Client: The target is an HTH psq-type domain-containing protein from Pseudoalteromonas.

Target sequence: MLNNDPAFIEALKKISVHQLTITEASEQYHIPKRVLYKAARQQQVKQNKQKAYLIATQKRLQQSLRHVELELAGFS

Starting nanobody, numbered sequentially along the chain: QVQLQESGGGLVQAGGSLRLSCAVSGILFSFANMYWYRQAPGKQRELVAIINTDDTTVYADSAKGRFTISRDNTKNTVYLQMDNLKPEDTAVYYCNALNGVTEYWGQGTQVTVSS

In silico complex, binder last:
Amino acid sequence: MLNNDPAFIEALKKISVHQLTITEASEQYHIPKRVLYKAARQQQVKQNKQKAYLIATQKRLQQSLRHVELELAGFS
Amino acid sequence: QVQLQESGGGLVQAGGSLRLSCAVSGILFSFANMYWYRQAPGKQRELVAIINTDDTTVYADSAKGRFTISRDNTKNTVYLQMDNLKPEDTAVYYCNALNGVTEYWGQGTQVTVSS
């Protein structure tokens, strides 16, 4: 439910892009540090999962590219 | 590289409607949270609307009931439908993307609402 508050979402965004520290965001948006810290941790877990997915996709695409390159080399 | 290109701004009479578009290239659009901001002359840039990667939306109080944000992941485009426009909505509207910890901004599109 806090995730629907525009001020809360903007505070987290500014923390994530390193524009504000948690302390600065807490003061500017009047949100307790504990709340911001917990949300920032949860956001980091979500970002790590996204990063892991992209790394796996990159590896799969690299293997596919290598296969195509080998097939092309067979034509010379 | 990464580009956010707004379009659809212009001059409209009060009570009218505009649909803004922001075409995004150079990132995986489906993994980006998308934002519309606006900046009126002499004022700070302010958040208007948010659409997250799961399509949930959040609106500033000034936009609720009048503006609708949406996204089309097949066209890599985010939209802002603005209805019942008022002179105080006059501003440069900016498209903004957050992909991980990296933030990207468009150049902005002018919206002018005459009374």

Consultant: All the structures and binding outcomes here are computational estimates, and none has been measured.

Client: What does V101N do in the binder's CDR3?

Consultant: It is predicted to improve binding. V101 rests against target S16, whereas N101 only grazes target S16, V17 and Q47, and binder F31 loses its contact with target Q50. An amide may suit this partly polar patch better than valine, though such light contacts don't clearly explain the gain. This mutant becomes the reference.

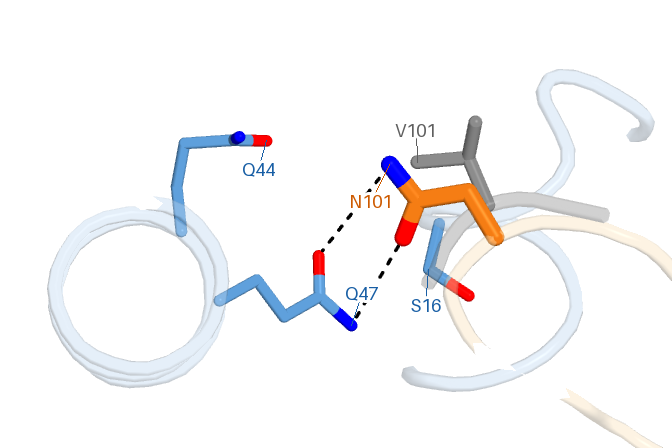
V101N near target S16, Q44 and Q47, with the old side chain gray, the new one orange and target residues blue. Only one of the repeated predictions is pictured each time, with dashes for its possible hydrogen bonds; the text counts only contacts that most of the models share.

Client: What about N96W with N101A, both in CDR3?

Consultant: The calculation strongly disfavors the pair. In the reference, binder N96 hydrogen-bonds to target K13. Tryptophan is much larger and lacks the amide oxygen that can accept a bond from lysine, while alanine removes the polar group at 101. The mutant cannot be placed reliably on the target, and either change could be responsible. Neither is kept.

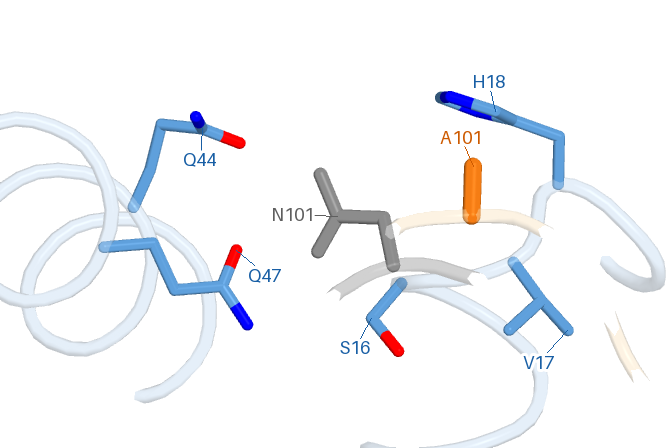
N101A laid onto the reference pose, near target S16, V17 and Q47.

Client: And E103Y, further along that loop?

Consultant: It is predicted to be very damaging, so E103 stays. The glutamate forms a salt bridge with target K13 and lies against target V17. No dependable bound arrangement emerges with tyrosine, probably because a neutral ring cannot replace the negative charge facing the lysine.

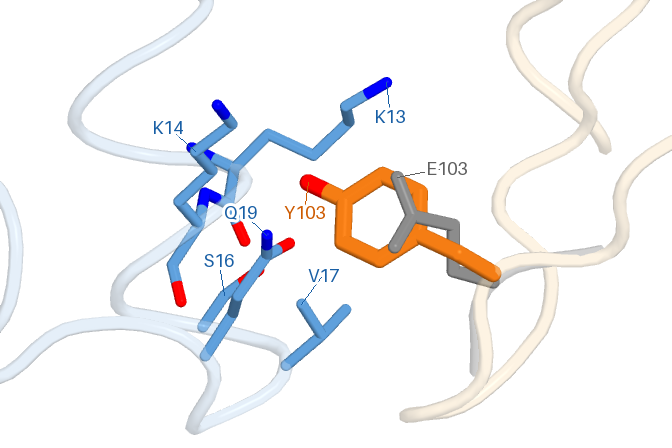
E103Y superimposed on the reference pose, near target K13, K14 and V17.

Client: How do N52L and V58A fare together in CDR2?

Consultant: They are predicted to be advantageous. Binder N52 has no consistent partner, but L52 reaches target I9. The smaller A58 gives up I9 while still touching target N4 and P6, and binder I50 gains contact with P6. The loop plausibly fits this nonpolar patch better, though neither change can be credited alone. Both enter the reference.

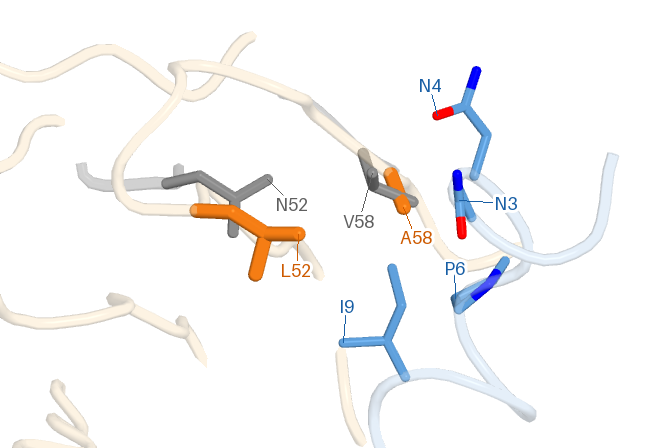
N52L and V58A beside target N3, N4, P6 and I9.

Client: What happens with L52F in CDR2 plus G100E in CDR3?

Consultant: This mutant is predicted to impair binding severely. In the reference, binder L52 meets target I9, and the backbone of binder G100 hydrogen-bonds to target Q47. Phenylalanine may be too bulky, or the loop may need glycine's flexibility to make that bond. With no trustworthy model of the complex, both remain guesses, and the reference stands.

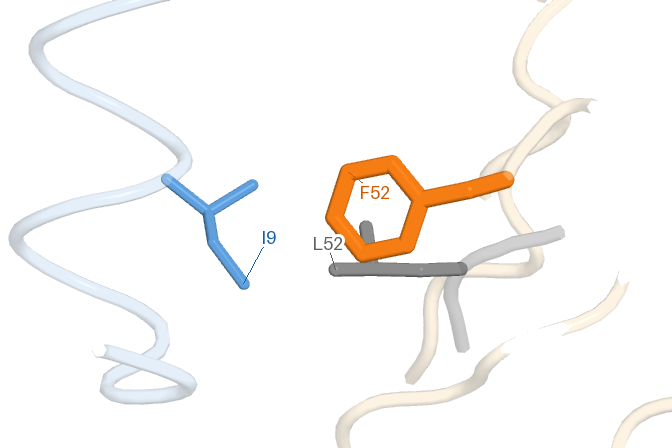
L52F with target I9.

Client: Suppose position 101 returns to valine, N101V?

Consultant: The reversal is disfavored by the calculation. In the current reference, N101 hydrogen-bonds to target Q47, whereas valine only brushes target S16, V17 and Q47. The backbone bond from binder G100 to Q47 also disappears. Binder F31 gains contact with target Y53 and L54, but that apparently doesn't offset the lost polar contacts. N101 stays.

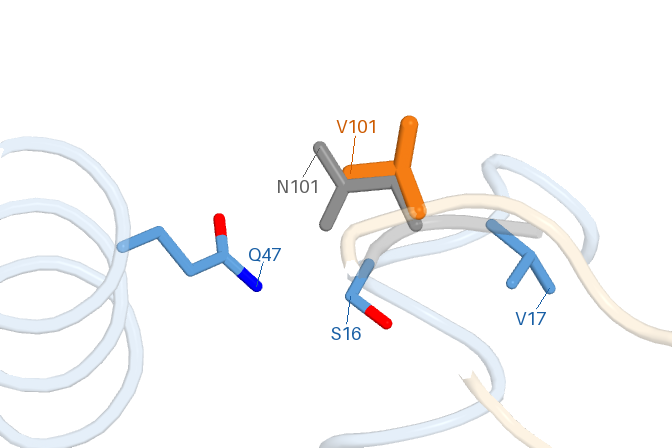
N101V beside target S16, V17 and Q47.

Client: What does S30R do in CDR1?

Consultant: It is predicted to be tolerated, with no real gain. Neither serine nor arginine makes lasting contact with the target, so the added charge seems to find no partner. The bond from binder G100 to target Q47 is lost here too, at little apparent cost. The reference keeps S30.

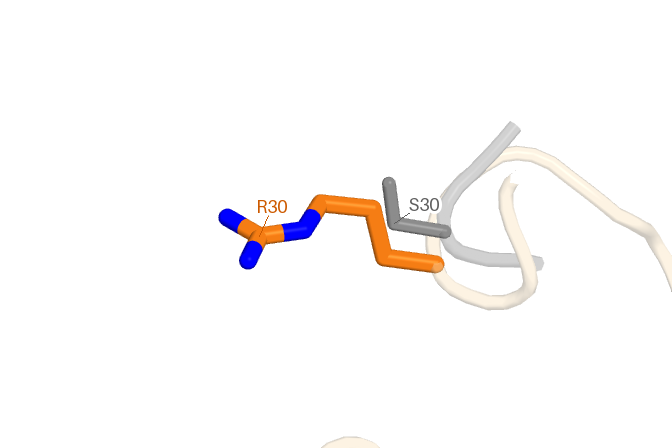
S30R, with no target residue near enough to be drawn.

Client: And L28F, in the same loop?

Consultant: The calculation is essentially indifferent to it. L28 has no persistent contact in the reference, while F28 settles against target Y53 and L54, as does binder F31. Binder T53 also gains a hydrogen bond to target K46. These additions look useful, so the contacts don't explain the flat result. This mutant is not adopted.

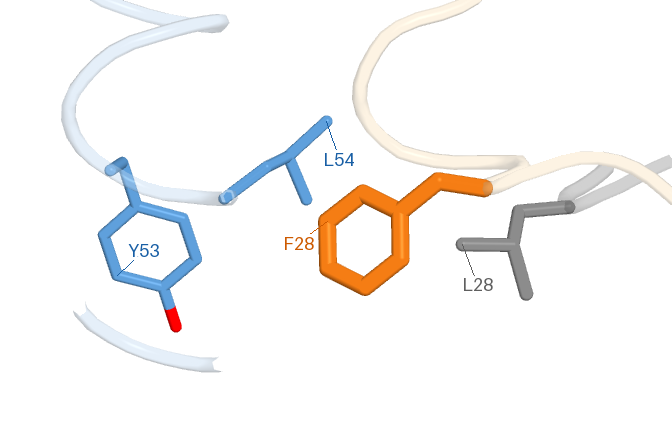
L28F with target Y53 and L54.

Client: How about T56S in CDR2?

Consultant: It is predicted to be neutral. T56 only skims target N3 and N4, and serine, a methyl group smaller, has no regular contact. Binder A58 also loses touch with target N4. That suggests contacts with this target loop contribute little. T56 remains.

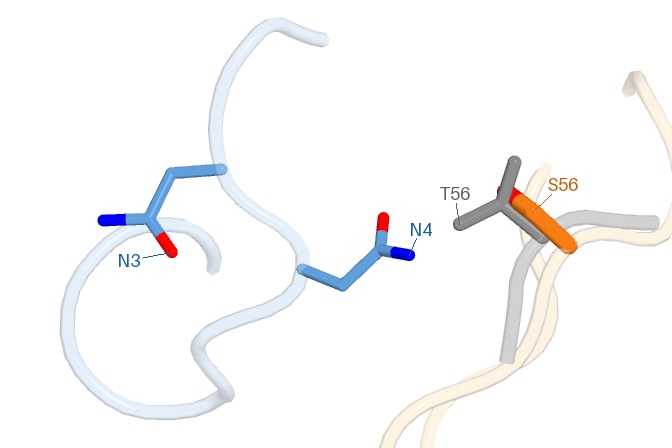
T56S near target N3 and N4.

Client: What comes of Y35D in CDR1 with L98A in CDR3?

Consultant: Together they are predicted to be highly damaging, and both are dropped. Binder Y35 and L98 each press against target K13 in the reference, and the mutant has no credible docked position. Aspartate might seem a natural partner for lysine, but lysine also has a long hydrocarbon stem. Shortening both side chains probably leaves it uncovered, although their separate effects are unknown.

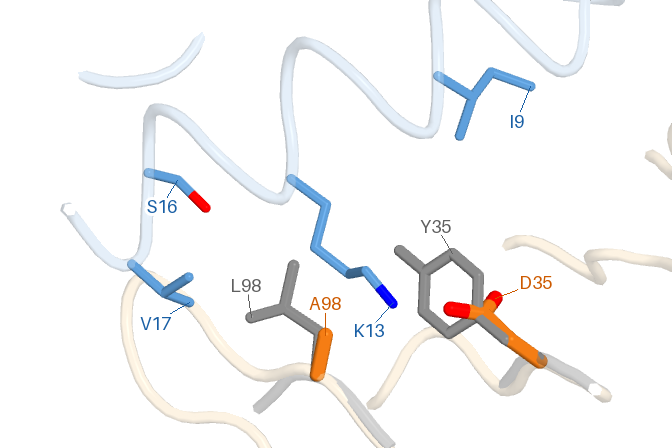
Y35D and L98A laid onto the reference pose, near target I9, K13, S16 and V17.

Client: What about L52W combined with E103R?

Consultant: That pair is heavily disfavored by the calculation, and the reference is unchanged. Arginine puts a positive charge where binder E103 pairs with target K13, and tryptophan puts a large ring where binder L52 meets target I9. Repulsion and crowding are both plausible, but the mutant's placement is too uncertain to tell them apart.

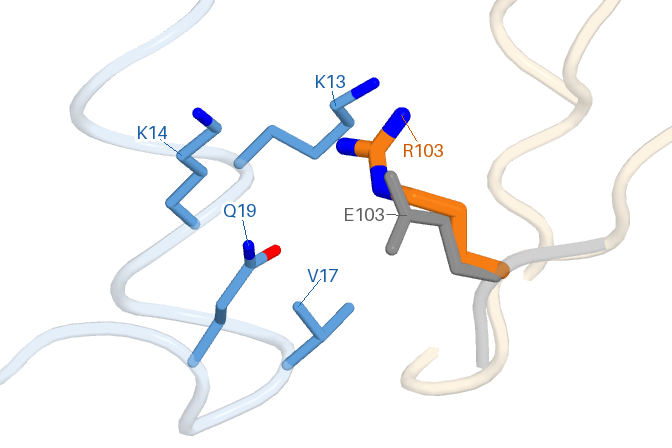
E103R overlaid on the reference pose, near target K13, K14, V17 and Q19.

Client: And if E103R comes with N101L instead?

Consultant: Again the mutant is predicted to impair binding greatly, and it is set aside. Leucine cannot make the side-chain hydrogen bond from binder N101 to target Q47, arginine cannot make the salt bridge to target K13, and no convincing complex results. E103R is not isolated here, but the outcome agrees with E103Y in suggesting a need for the acid.

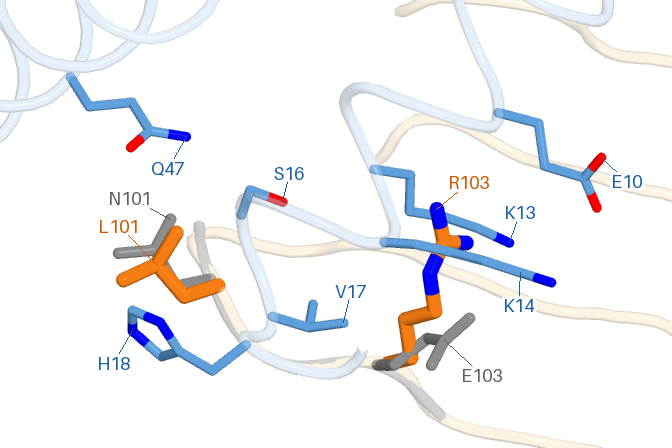
N101L and E103R laid onto the reference pose, with target residues including K13, S16, V17 and Q47.

Client: How does Y35Q do alongside I50V in CDR2?

Consultant: The calculation disfavors them by a wide margin. In the reference, binder Y35 lies along target K13, and binder I50 touches target P6 and I9. Glutamine removes the aromatic ring and valine trims the nonpolar side chain, so packing may suffer at either site. The mutant has no well-defined position on the target to show which, and neither change is retained.

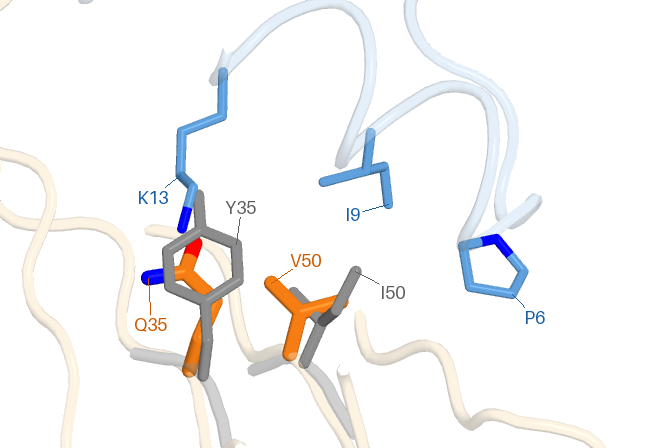
Y35Q and I50V with target P6, I9 and K13.

Client: What if L28F is paired with I50P?

Consultant: This combination is predicted to improve binding. Binder F28 and F31 both gain contact with target Y53 and L54. P50 keeps the isoleucine's contact with target I9 but releases P6, and binder Y37 now leans on target K13, while binder N101 loses its bond to target Q47. Since L28F alone is neutral, the proline appears to matter, either by itself or together with F28, perhaps by adjusting how the binder sits. Both changes join the reference.

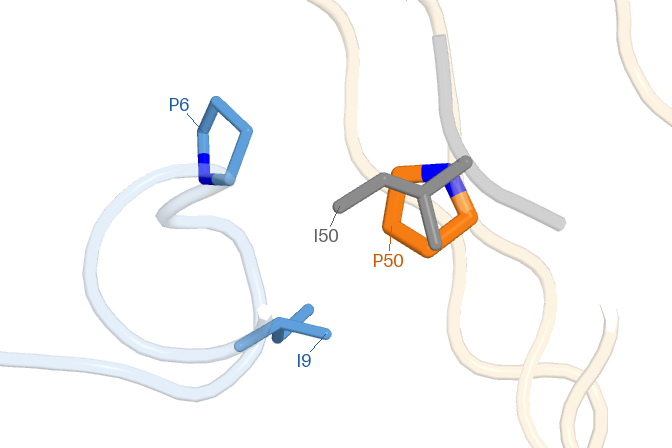
I50P beside target P6 and I9.

Client: What does D55G do in CDR2?

Consultant: It is predicted to be tolerated, without benefit. Neither aspartate nor glycine engages the target consistently, which may be why removing the charge matters so little. Binder E103 loses its contact with target V17 with no evident penalty. The reference keeps D55.

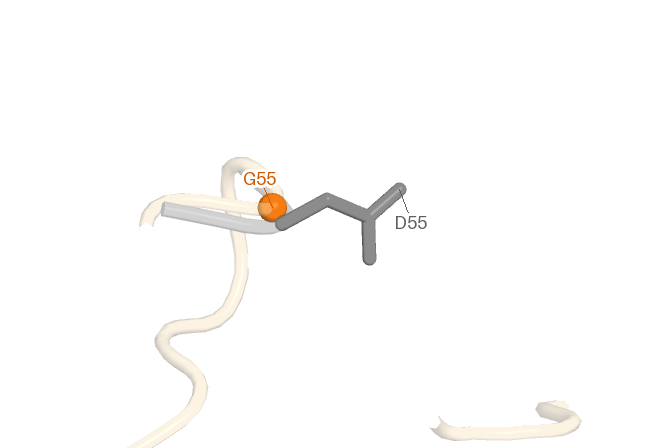
D55G, with no target residue close enough to show.

Client: And A58V together with N101I?

Consultant: They are predicted to impair binding, so neither is carried forward. V58 touches target D5 and I9 as well as the N4 and P6 that alanine reaches. I101 rests on target S16, but lacks the hydrogen bond that N101 now makes to that residue's backbone. Binder G100 also loses its bond to target Q47, and binder E103 its contact with target V17. The result fits a preference for asparagine at 101, though V58 may share the blame.

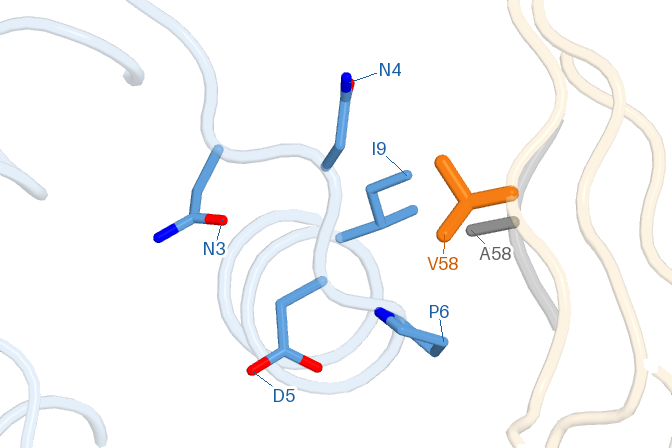
A58V with target N3, N4, D5, P6 and I9.

Client: What about F31W in CDR1?

Consultant: The calculation neither favors nor disfavors it. Either ring lies against target Q50, Y53 and L54, and with tryptophan, binder F28 loses its contact with Y53. The larger ring seems to cover the same patch without adding anything, so F31 stays.

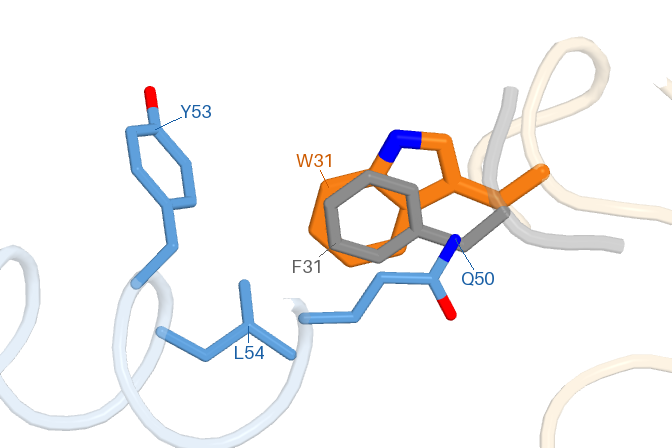
F31W beside target Q50, Y53 and L54.

Client: Which design comes out best overall?

Consultant: It is the reference carrying L28F, I50P, N52L, V58A and V101N. The calculation favors it far above the starting nanobody, although confidence in its modelled interface is only moderate.

Final sequence: QVQLQESGGGLVQAGGSLRLSCAVSGIFFSFANMYWYRQAPGKQRELVAPILTDDTTAYADSAKGRFTISRDNTKNTVYLQMDNLKPEDTAVYYCNALNGNTEYWGQGTQVTVSS

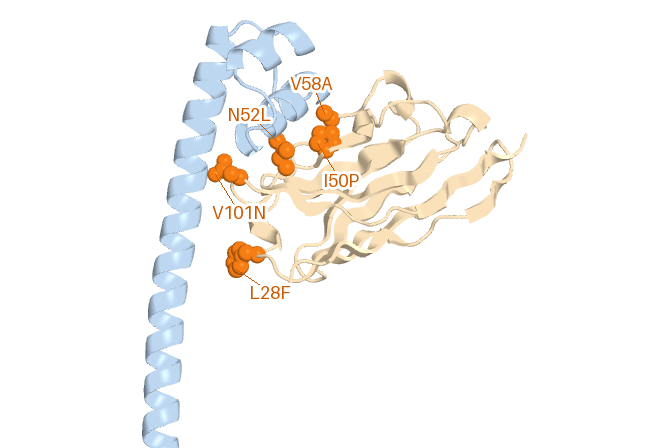
The whole final complex, with the target pale blue, the binder pale orange and side chains that differ from the start as orange spheres.

Client: So what does this target want from a binder?

Consultant: Above all, the predictions favor surrounding target K13 with both polar and nonpolar partners. Binder E103 supplies the negative charge, N96 and framework Y37 provide hydrogen bonds, and Y35 and L98 lie against the lysine. Y37 also bonds to target E10. Of these binder positions, only 103 is tested alone.

Around target P6 and I9, they favor nonpolar side chains of modest size, namely binder P50, L52 and A58, alongside framework L47. In CDR3, asparagine is preferred to valine at 101, where it can bond to target Q47 or the backbone of target S16, and binder G100 offers its own backbone to Q47. Binder F28 and F31 cover target Y53 and L54, though enlarging either position alone brings no predicted gain. The changes at binder positions 30, 55 and 56 make little difference.

The predictions argue against replacing the acid at 103 or putting a nonpolar side chain at 101. On the weaker evidence of paired changes, they also discourage aromatic rings at 52 or 96, glutamate at 100, and smaller side chains at 35 and 98.